Side-chain changes in an antibody Fv against ribonuclease P protein

The target is the protein component of bacterial ribonuclease P: MTKTPLMLRAAKDFAALQHSDRSRSDRLLVARFVSNGLDRTRFGISTGRRVGGAVVRNRIRRRVREGLRALVPRFVPGWDVLLVVRPASSTASQAELAQALERLLHKGGALQGEGIPR

The starting antibody Fv, numbered sequentially along each chain, is: VH: EVQLVESGGDLVKPGGSLKLSCAASGFTGSTFYMSWVRQTPDKRLEWVATIFSSGSSTYYPDTVKGRFTISRDNAKNTLYLQMSSLKSEDTAMYYCTRTDVKDRGLPFYFDYWGQGTSVTVSS VL: NIMMTQSPSSLAVSAGEKVTMNCKSSQSHADDDFDKKDRAWYQQKPGQSPKLLIYWASTRASGVPDRFTGSGSGTDFTLTISSVQTEDLAVYYCHQAYNPVSSTFGGGTKLEIK

Structure prediction before any mutation:
Amino acid sequence: MTKTPLMLRAAKDFAALQHSDRSRSDRLLVARFVSNGLDRTRFGISTGRRVGGAVVRNRIRRRVREGLRALVPRFVPGWDVLLVVRPASSTASQAELAQALERLLHKGGALQGEGIPR
Amino acid sequence: EVQLVESGGDLVKPGGSLKLSCAASGFTGSTFYMSWVRQTPDKRLEWVATIFSSGSSTYYPDTVKGRFTISRDNAKNTLYLQMSSLKSEDTAMYYCTRTDVKDRGLPFYFDYWGQGTSVTVSS
Amino acid sequence: NIMMTQSPSSLAVSAGEKVTMNCKSSQSHADDDFDKKDRAWYQQKPGQSPKLLIYWASTRASGVPDRFTGSGSGTDFTLTISSVQTEDLAVYYCHQAYNPVSSTFGGGTKLEIK
Repeated sequence: MTKTPLMLRAAKDFAALQHSDRSRSDRLLVARFVSNGLDRTRFGISTGRRVGGAVVRNRIRRRVREGLRALVPRFVPGWDVLLVVRPASSTASQAELAQALERLLHKGGALQGEGIPR
Repeated sequence: EVQLVESGGDLVKPGGSLKLSCAASGFTGSTFYMSWVRQTPDKRLEWVATIFSSGSSTYYPDTVKGRFTISRDNAKNTLYLQMSSLKSEDTAMYYCTRTDVKDRGLPFYFDYWGQGTSVTVSS
Repeated sequence: NIMMTQSPSSLAVSAGEKVTMNCKSSQSHADDDFDKKDRAWYQQKPGQSPKLLIYWASTRASGVPDRFTGSGSGTDFTLTISSVQTEDLAVYYCHQAYNPVSSTFGGGTKLEIK
């Protein structure tokens, strides 16, 4: 589906992002960026045990994907992005999460169009 | 040896159309993003269009969006710029450029520039 | 869009003198030194196309003499030529490439040799 964000699968792609020096963060998320040389942008979502149990972590991953889905038309191609979910996200509203995604992707260069500049 | 050779610049009237070409050699085009950058008579540089490695994604500033179309033929290692509804403000030297994207984390700068092709839009 | 303002617009110096030219952007997107990696400088000699001079704010492109030094952070960047040579006669452009499709140039600094 053209409305679905592309997701990272390979372990080597996640490893490259763990060492990236292009990082943007706020209270809810950390976003790490690496250029990929492709005509598209791909995402990974990382949750740690401090976010919650397995059910909570799976729910947050779903909510992050839903927030990304709204932004698909505005993605700038050429990025691999790792979204590291911070514990505060488990109690954040969907609106707060969506705003964090939009702001961090814009600040990292992966989003075009109207965003909240910082 | 990397070479970018532009062609197709001409004198055209306002409202007219023109297609520019850039023949690339010395590298495999499909491993690079390609762009057009123009230099106006006052010597200012303005980014005009970018096309990604496979050619499936293209981007333009508002000044040319809807009037210009960038395309590439990776089999011929050639980049194109189709210009329509030309205005006097489009008068410039048009340069073909590339961005190396083979290695992850590289910045998005233009490492090679062609010699340019001149476009003049006047009545 | 990020606006890039270069100063001075032109200057003339004698060979062997030190030159500093400045580039200021209207905003910074980085929480750290990331803006350094979004900055480049180009040299355009008379009758020639631009050539990449500096990338990542301070890394010299291949073949660029070490008299050329780029520096800066945030919104303020400089290009310094420690001992100007006659072949350095050119217009110098700063450039930001925040992402592959957000690219703006400064208005240029014209360097003349007395």

All structures and binding outcomes described here are computed predictions, with no affinity measurements behind them.

Round 1 changes heavy-chain Arg104 to Ile, with light-chain Ser28 to Thr, Asp31 to Glu and Asp38 to Glu, and the prediction is far worse binding. In the starting design, heavy-chain Arg104 forms salt bridges with target Asp13 and Asp80, while light-chain Asp38 pairs with target Arg22. Isoleucine cannot form salt bridges, and the longer glutamate may misplace its charge. The variant cannot be placed reliably on the target, however, so the cause is uncertain.

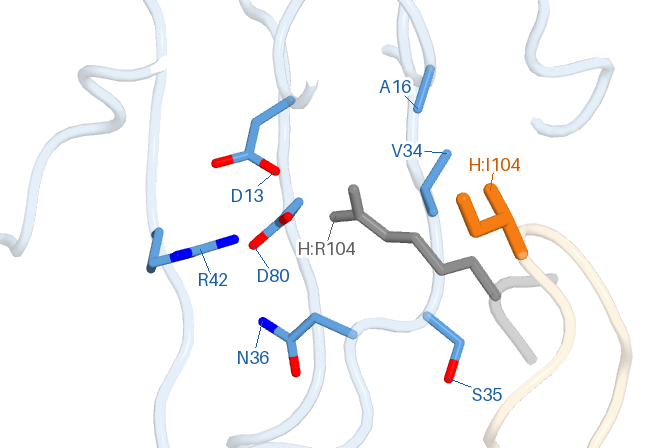
Heavy-chain Arg104 to Ile is shown with the old side chain gray, the new one orange, and target residues including Asp13, Val34 and Asp80 blue. Only one of the repeated predictions is pictured each time, with dashes for its possible hydrogen bonds; the text counts only contacts that most of the models share.

In round 2, the variant with heavy-chain Phe52 to Tyr, Ser53 to Tyr, Tyr59 to Met and Val101 to Gln is predicted to bind far worse. The original residues meet the target loops around Gly37, Asp39 and Pro77. No dependable complex emerges, but a bulky ring replacing Ser53, which hydrogen-bonds to the backbone of target Gly37, could crowd this close approach. The starting design stays.

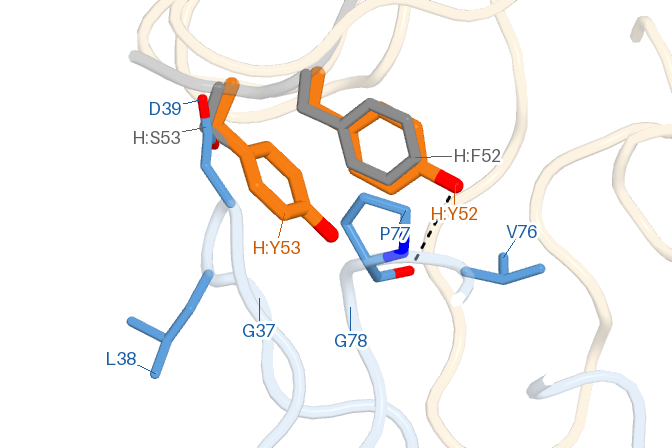
Heavy-chain Phe52 to Tyr and Ser53 to Tyr are shown beside target Gly37, Asp39 and Pro77.

Round 3 changes heavy-chain Tyr33 to Ile and light-chain Phe34 to Leu, and predicted affinity decreases. Tyr33 rests against target Gly37 and hydrogen-bonds to the backbone of target Leu38, whereas isoleucine makes no lasting contact. The light-chain leucine still lies against target Arg22 and Arg24, as phenylalanine does. Losing the tyrosine therefore seems the likelier cause, and neither change is kept.

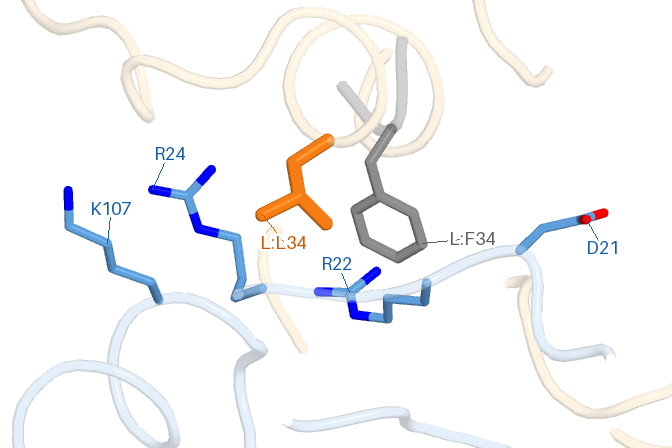
Light-chain Phe34 to Leu is shown beside target Arg22 and Arg24.

Round 4 combines heavy-chain Ser53 to Thr, Thr99 to Leu and Leu106 to Val with light-chain Tyr98 to Leu, and the computed verdict is better binding. Heavy-chain Thr53 directs its hydroxyl to target Asp39 in place of Gly37, while heavy-chain Gly55 and Ser56 lose their bonds to that aspartate. Heavy-chain Val106 gains a backbone hydrogen bond to target Ser35, and Leu99 makes no stable contact. Light-chain Leu98 gives up the tyrosine's hydrogen bonds to the target backbone from His106 to Gly109 and settles against Gly108 and Gly109, where the lack of side chains may let a nonpolar group sit close. No change can be credited alone, and all four enter the best design so far.

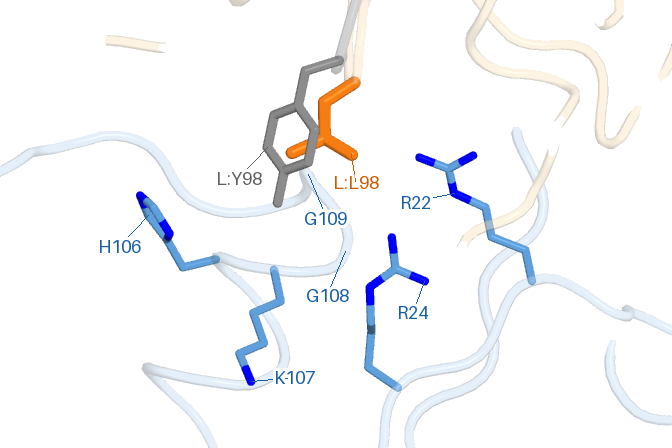
Light-chain Tyr98 to Leu is shown with target Arg22 and His106 through Gly109.

The round 5 variant, with heavy-chain Gly55 to Ile and light-chain Leu98 to Arg, is expected to bind far worse than this new best. Its position on the target is unresolved. Arginine brings a long, charged side chain to the target glycines that leucine covers. Heavy-chain Gly55 only grazes target Asp39, but may permit a loop turn that isoleucine resists.

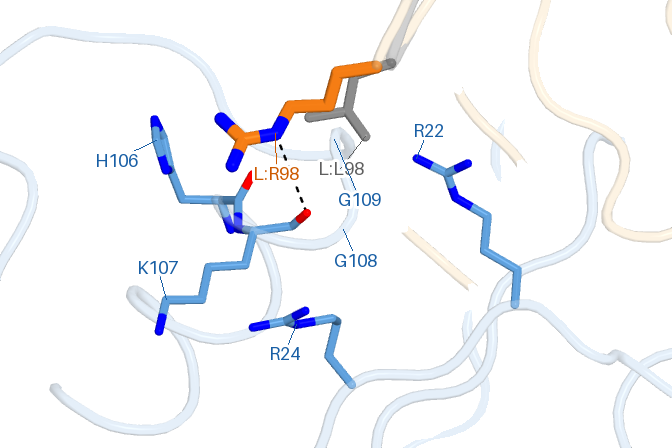
Light-chain Leu98 to Arg is shown near target Arg22, Lys107, Gly108 and Gly109.

Following heavy-chain Thr53 to Tyr and light-chain Asn99 to Asp in round 6, modelled affinity falls steeply. There is no trustworthy complex, but both original residues have clear roles. Thr53 bonds to target Asp39, and Asn99 touches target Val76 and bonds to the backbone of target Gly109. Aspartate lacks the amide's hydrogen-bond donor and may bury a charge, while tyrosine again may be too large for heavy-chain position 53.

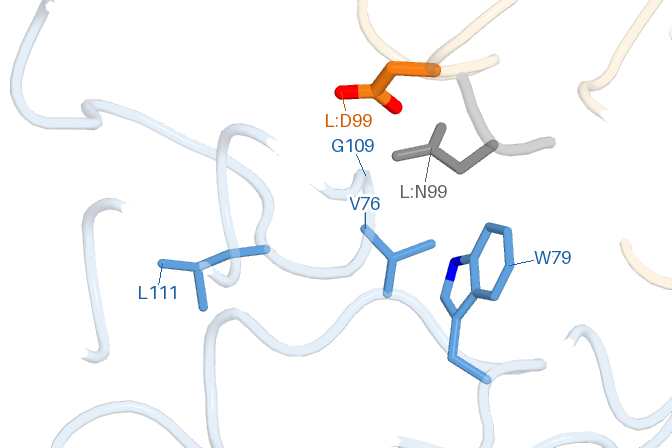
Light-chain Asn99 to Asp is shown among target Val76, Trp79, Gly109 and Leu111.

Round 7 changes heavy-chain Thr53 to Glu, Tyr59 to Leu and Gly105 to Ile, with light-chain Phe34 to Leu; the predicted result is far worse binding. Glutamate could repel target Asp39, and leucine may not reproduce the packing of Tyr59 against target Pro77 and Gln112. Isoleucine also adds bulk where the Gly105 backbone bonds to target Ser35. Without a reliable bound structure, these possibilities remain open.

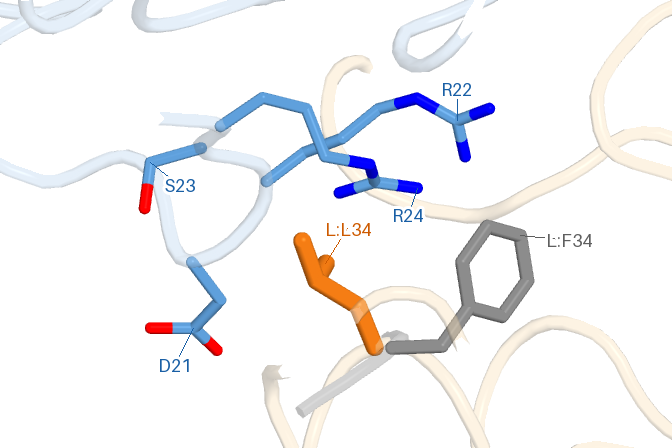
Light-chain Phe34 to Leu is shown alongside target Asp21 through Arg24.

In round 8, the variant with light-chain Asp32 to Trp and Val101 to Glu is predicted to bind much more weakly. Asp32 has no regular partner, while Val101 makes a hydrophobic contact with target Val76. A carboxylate there would plausibly shed water without compensation. The large tryptophan could also interfere, and the variant finds no convincing binding orientation.

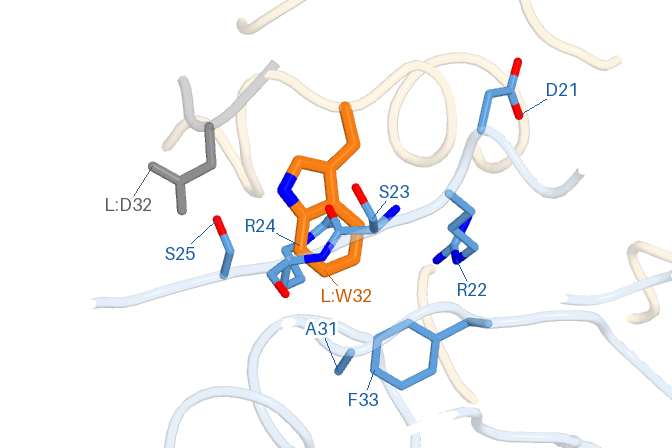
Light-chain Asp32 to Trp, laid onto the earlier design's pose, is shown near target Asp21 through Ser25.

With heavy-chain Tyr33 to Phe and Phe52 to Tyr in round 9, computed affinity drops sharply. Phe33 loses the hydrogen bond to the backbone of target Leu38 and only skims that loop. Tyr52 retains its packing against target Asp39 and Pro77 and adds a bond to the Pro77 backbone, while light-chain Val101 loses touch with target Val76. The contacts suggest that the Tyr33 hydroxyl is an anchor for which the new bond cannot compensate. The pair is discarded.

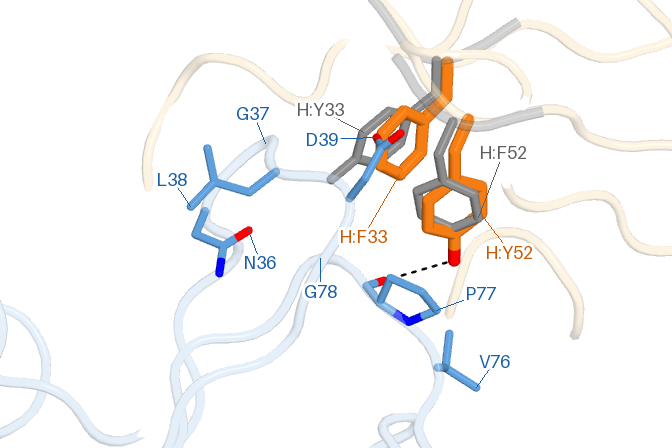
Heavy-chain Tyr33 to Phe and Phe52 to Tyr are shown with target Gly37, Leu38, Asp39 and Pro77.

Round 10 changes heavy-chain Tyr33 to Val, Ser56 to Glu, Arg104 to Met and Val106 to Ser, and the prediction is far worse binding. The changes remove the hydroxyl that reaches target Leu38 and the charge that pairs with target Asp13 and Asp80. They also put an acid near target Asp39. Any of these could contribute, and the modelled complex is too uncertain to distinguish them.

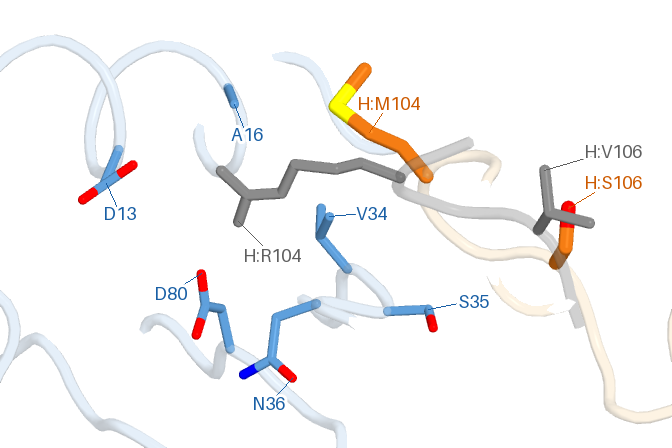
Heavy-chain Arg104 to Met and Val106 to Ser are shown with target Asp13, Val34, Ser35 and Asp80.

The round 11 variant, with heavy-chain Gly55 to Pro and Gly105 to Leu, is expected to bind worse. Leu105 loses the glycine's backbone bond to target Ser35, although heavy-chain Arg104 now bonds there. Near the proline, heavy-chain Thr53 and Ser54 lose hydrogen bonds to target Asp39. Proline restricts backbone geometry and may distort the loop that cradles this carboxylate.

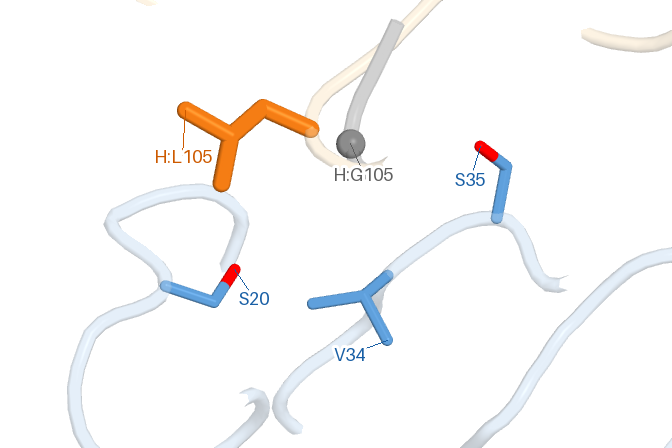
Heavy-chain Gly105 to Leu is shown beside target Ser20, Val34 and Ser35.

After heavy-chain Ser57 to Gly and Pro107 to Ser in round 12, predicted affinity decreases greatly. Ser57 only brushes target Asp39 and Pro77, and Pro107 hardly reaches target Arg22, so the contacts do not explain why a well-defined complex is lost. Both changes may loosen their loops. The round 4 design remains the best design so far.

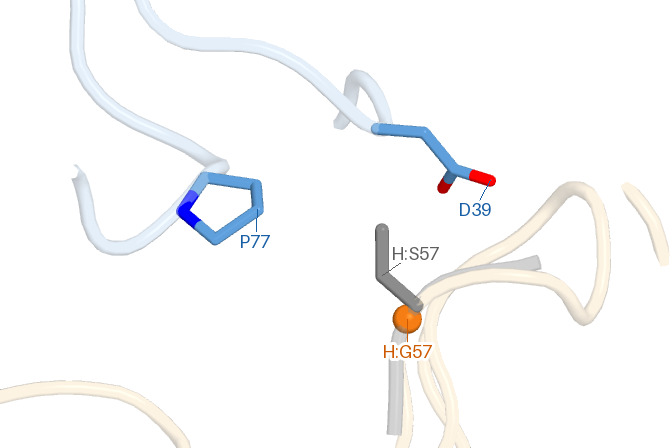
Heavy-chain Ser57 to Gly is shown with target Asp39 and Pro77.

Round 13 changes light-chain Ala30 to Leu and Val101 to Ile, and the computed verdict is better binding. Ile101 keeps the contact with target Val76 and extends to target Gln112, while position 30 has no persistent contact before or after. A slightly larger nonpolar side chain probably fills this patch more fully, consistent with the poor showing of the glutamate variant in round 8. An indirect effect of Leu30 remains possible, and both changes are carried forward.

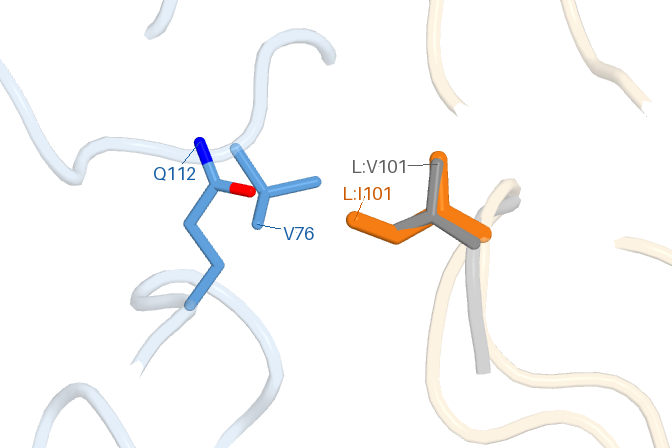
Light-chain Val101 to Ile is shown beside target Val76 and Gln112.

In round 14, the variant with heavy-chain Phe52 to Tyr and light-chain Ser103 to Thr is predicted to bind better. In the best design so far, Phe52 lies against target Pro77 alone; tyrosine also reaches target Asp39 and hydrogen-bonds to the Pro77 backbone. Light-chain position 103 has no stable partner either way. The tyrosine is the likelier contributor, which strengthens the suspicion that round 9 suffers from losing heavy-chain Tyr33. Both changes are kept.

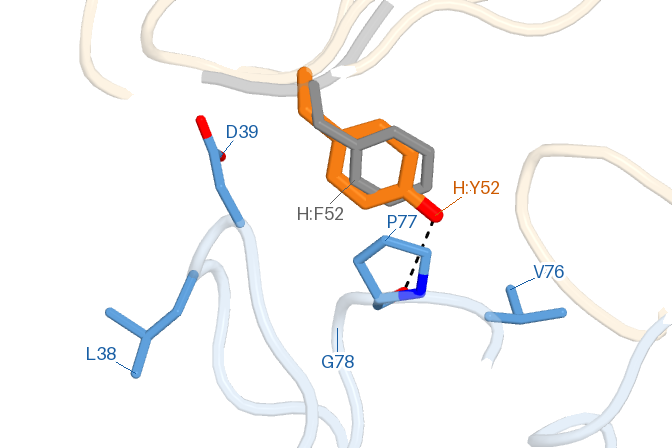
Heavy-chain Phe52 to Tyr is shown with target Asp39, Val76, Pro77 and Gly78.

Following heavy-chain Tyr52 to Phe and Lys102 to Gly in round 15, modelled affinity decreases. Phenylalanine still meets target Pro77 but loses the bond to its backbone and the contact with target Asp39. Neither lysine nor glycine at position 102 engages the target consistently. The reversal supports a role for the Tyr52 hydroxyl, though glycine could also weaken its own loop.

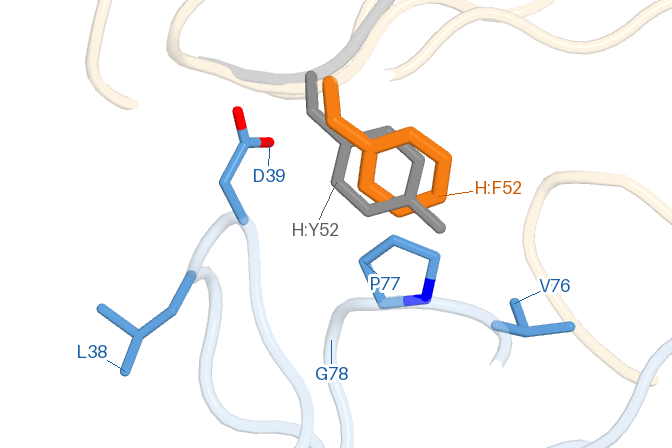
Heavy-chain Tyr52 to Phe is shown near target Asp39 and Pro77.

Round 16 changes heavy-chain Arg104 to Lys and light-chain Leu98 to Tyr, and the prediction is worse binding. By this stage Arg104 shows only packing against target Val34, which lysine preserves. Tyr98 keeps the leucine's contact with target Gly109 and adds a backbone hydrogen bond to target Arg22. The contacts do not account for the decline, and neither change is kept.

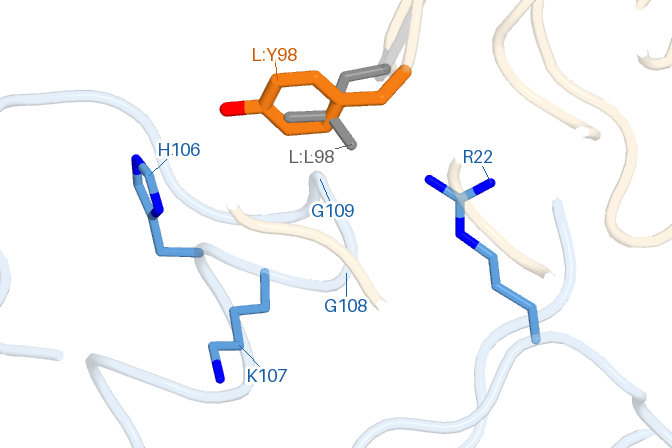
Light-chain Leu98 to Tyr is shown with target Arg22, Gly108 and Gly109.

The round 17 variant, with heavy-chain Tyr33 to Asn and light-chain Asp35 to Pro, is expected to bind far worse. Asparagine can hydrogen-bond but appears too short to reach target Gly37 and Leu38, and heavy-chain Val101 also loses contact with that glycine. Asp35 only grazes target Arg24, though proline might reshape its loop. A new salt bridge between light-chain Asp31 and target Lys107 does not make up the loss.

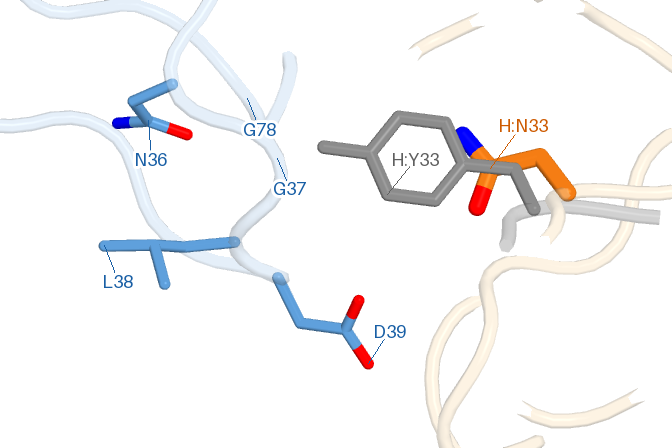
Heavy-chain Tyr33 to Asn is shown beside target Asn36 through Asp39.

The best design overall is that of round 14, which is predicted to bind far better than the start, with a confidently modelled interface. It has acquired heavy-chain Tyr52, Thr53, Leu99 and Val106, and light-chain Leu30, Leu98, Ile101 and Thr103.

Its sequence is: VH: EVQLVESGGDLVKPGGSLKLSCAASGFTGSTFYMSWVRQTPDKRLEWVATIYTSGSSTYYPDTVKGRFTISRDNAKNTLYLQMSSLKSEDTAMYYCTRLDVKDRGVPFYFDYWGQGTSVTVSS VL: NIMMTQSPSSLAVSAGEKVTMNCKSSQSHLDDDFDKKDRAWYQQKPGQSPKLLIYWASTRASGVPDRFTGSGSGTDFTLTISSVQTEDLAVYYCHQALNPISTTFGGGTKLEIK

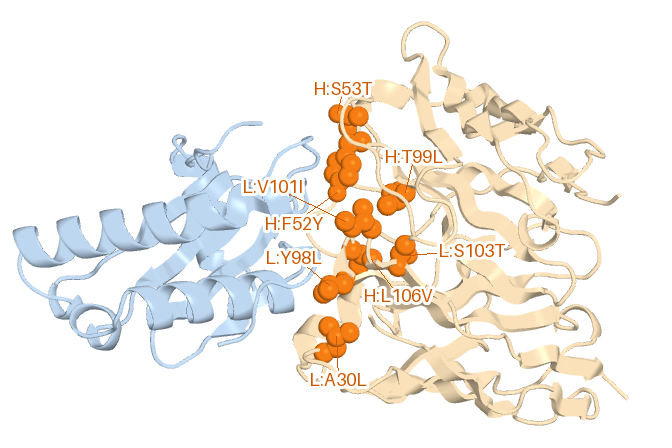
The final complex is shown with the target pale blue, the binder pale orange, and side chains that differ from the start as orange spheres.

The predictions favor a heavy chain that offers well-placed hydroxyls to the target's loops. Tyr33 and Tyr52 reach the backbone of target Leu38 and Pro77, respectively, and every variant lacking Tyr33 fares worse, although each carries other changes. The small residues Thr53 and Ser54 hold target Asp39. Around them, heavy-chain Tyr59 covers target Pro77, Val101 meets target Gly37, Arg104 lies against target Val34, and Phe108 rests on target Ser35 and Trp79.

On the light chain, they favor aliphatic Leu98 and Ile101 flanking the neutral amide of Asn99, against the target patch formed by Val76, Gly109 and Gln112. Charge is best placed where it has a partner, as with light-chain Lys37 and Asp38 opposite target Asp21 and Arg22. The combined changes suggest avoiding charge at light-chain positions 98, 99 and 101, bulk or acidity at heavy-chain position 53, and replacement of heavy-chain Gly55, Gly105 or Pro107, which may shape the loops that present the contacting residues.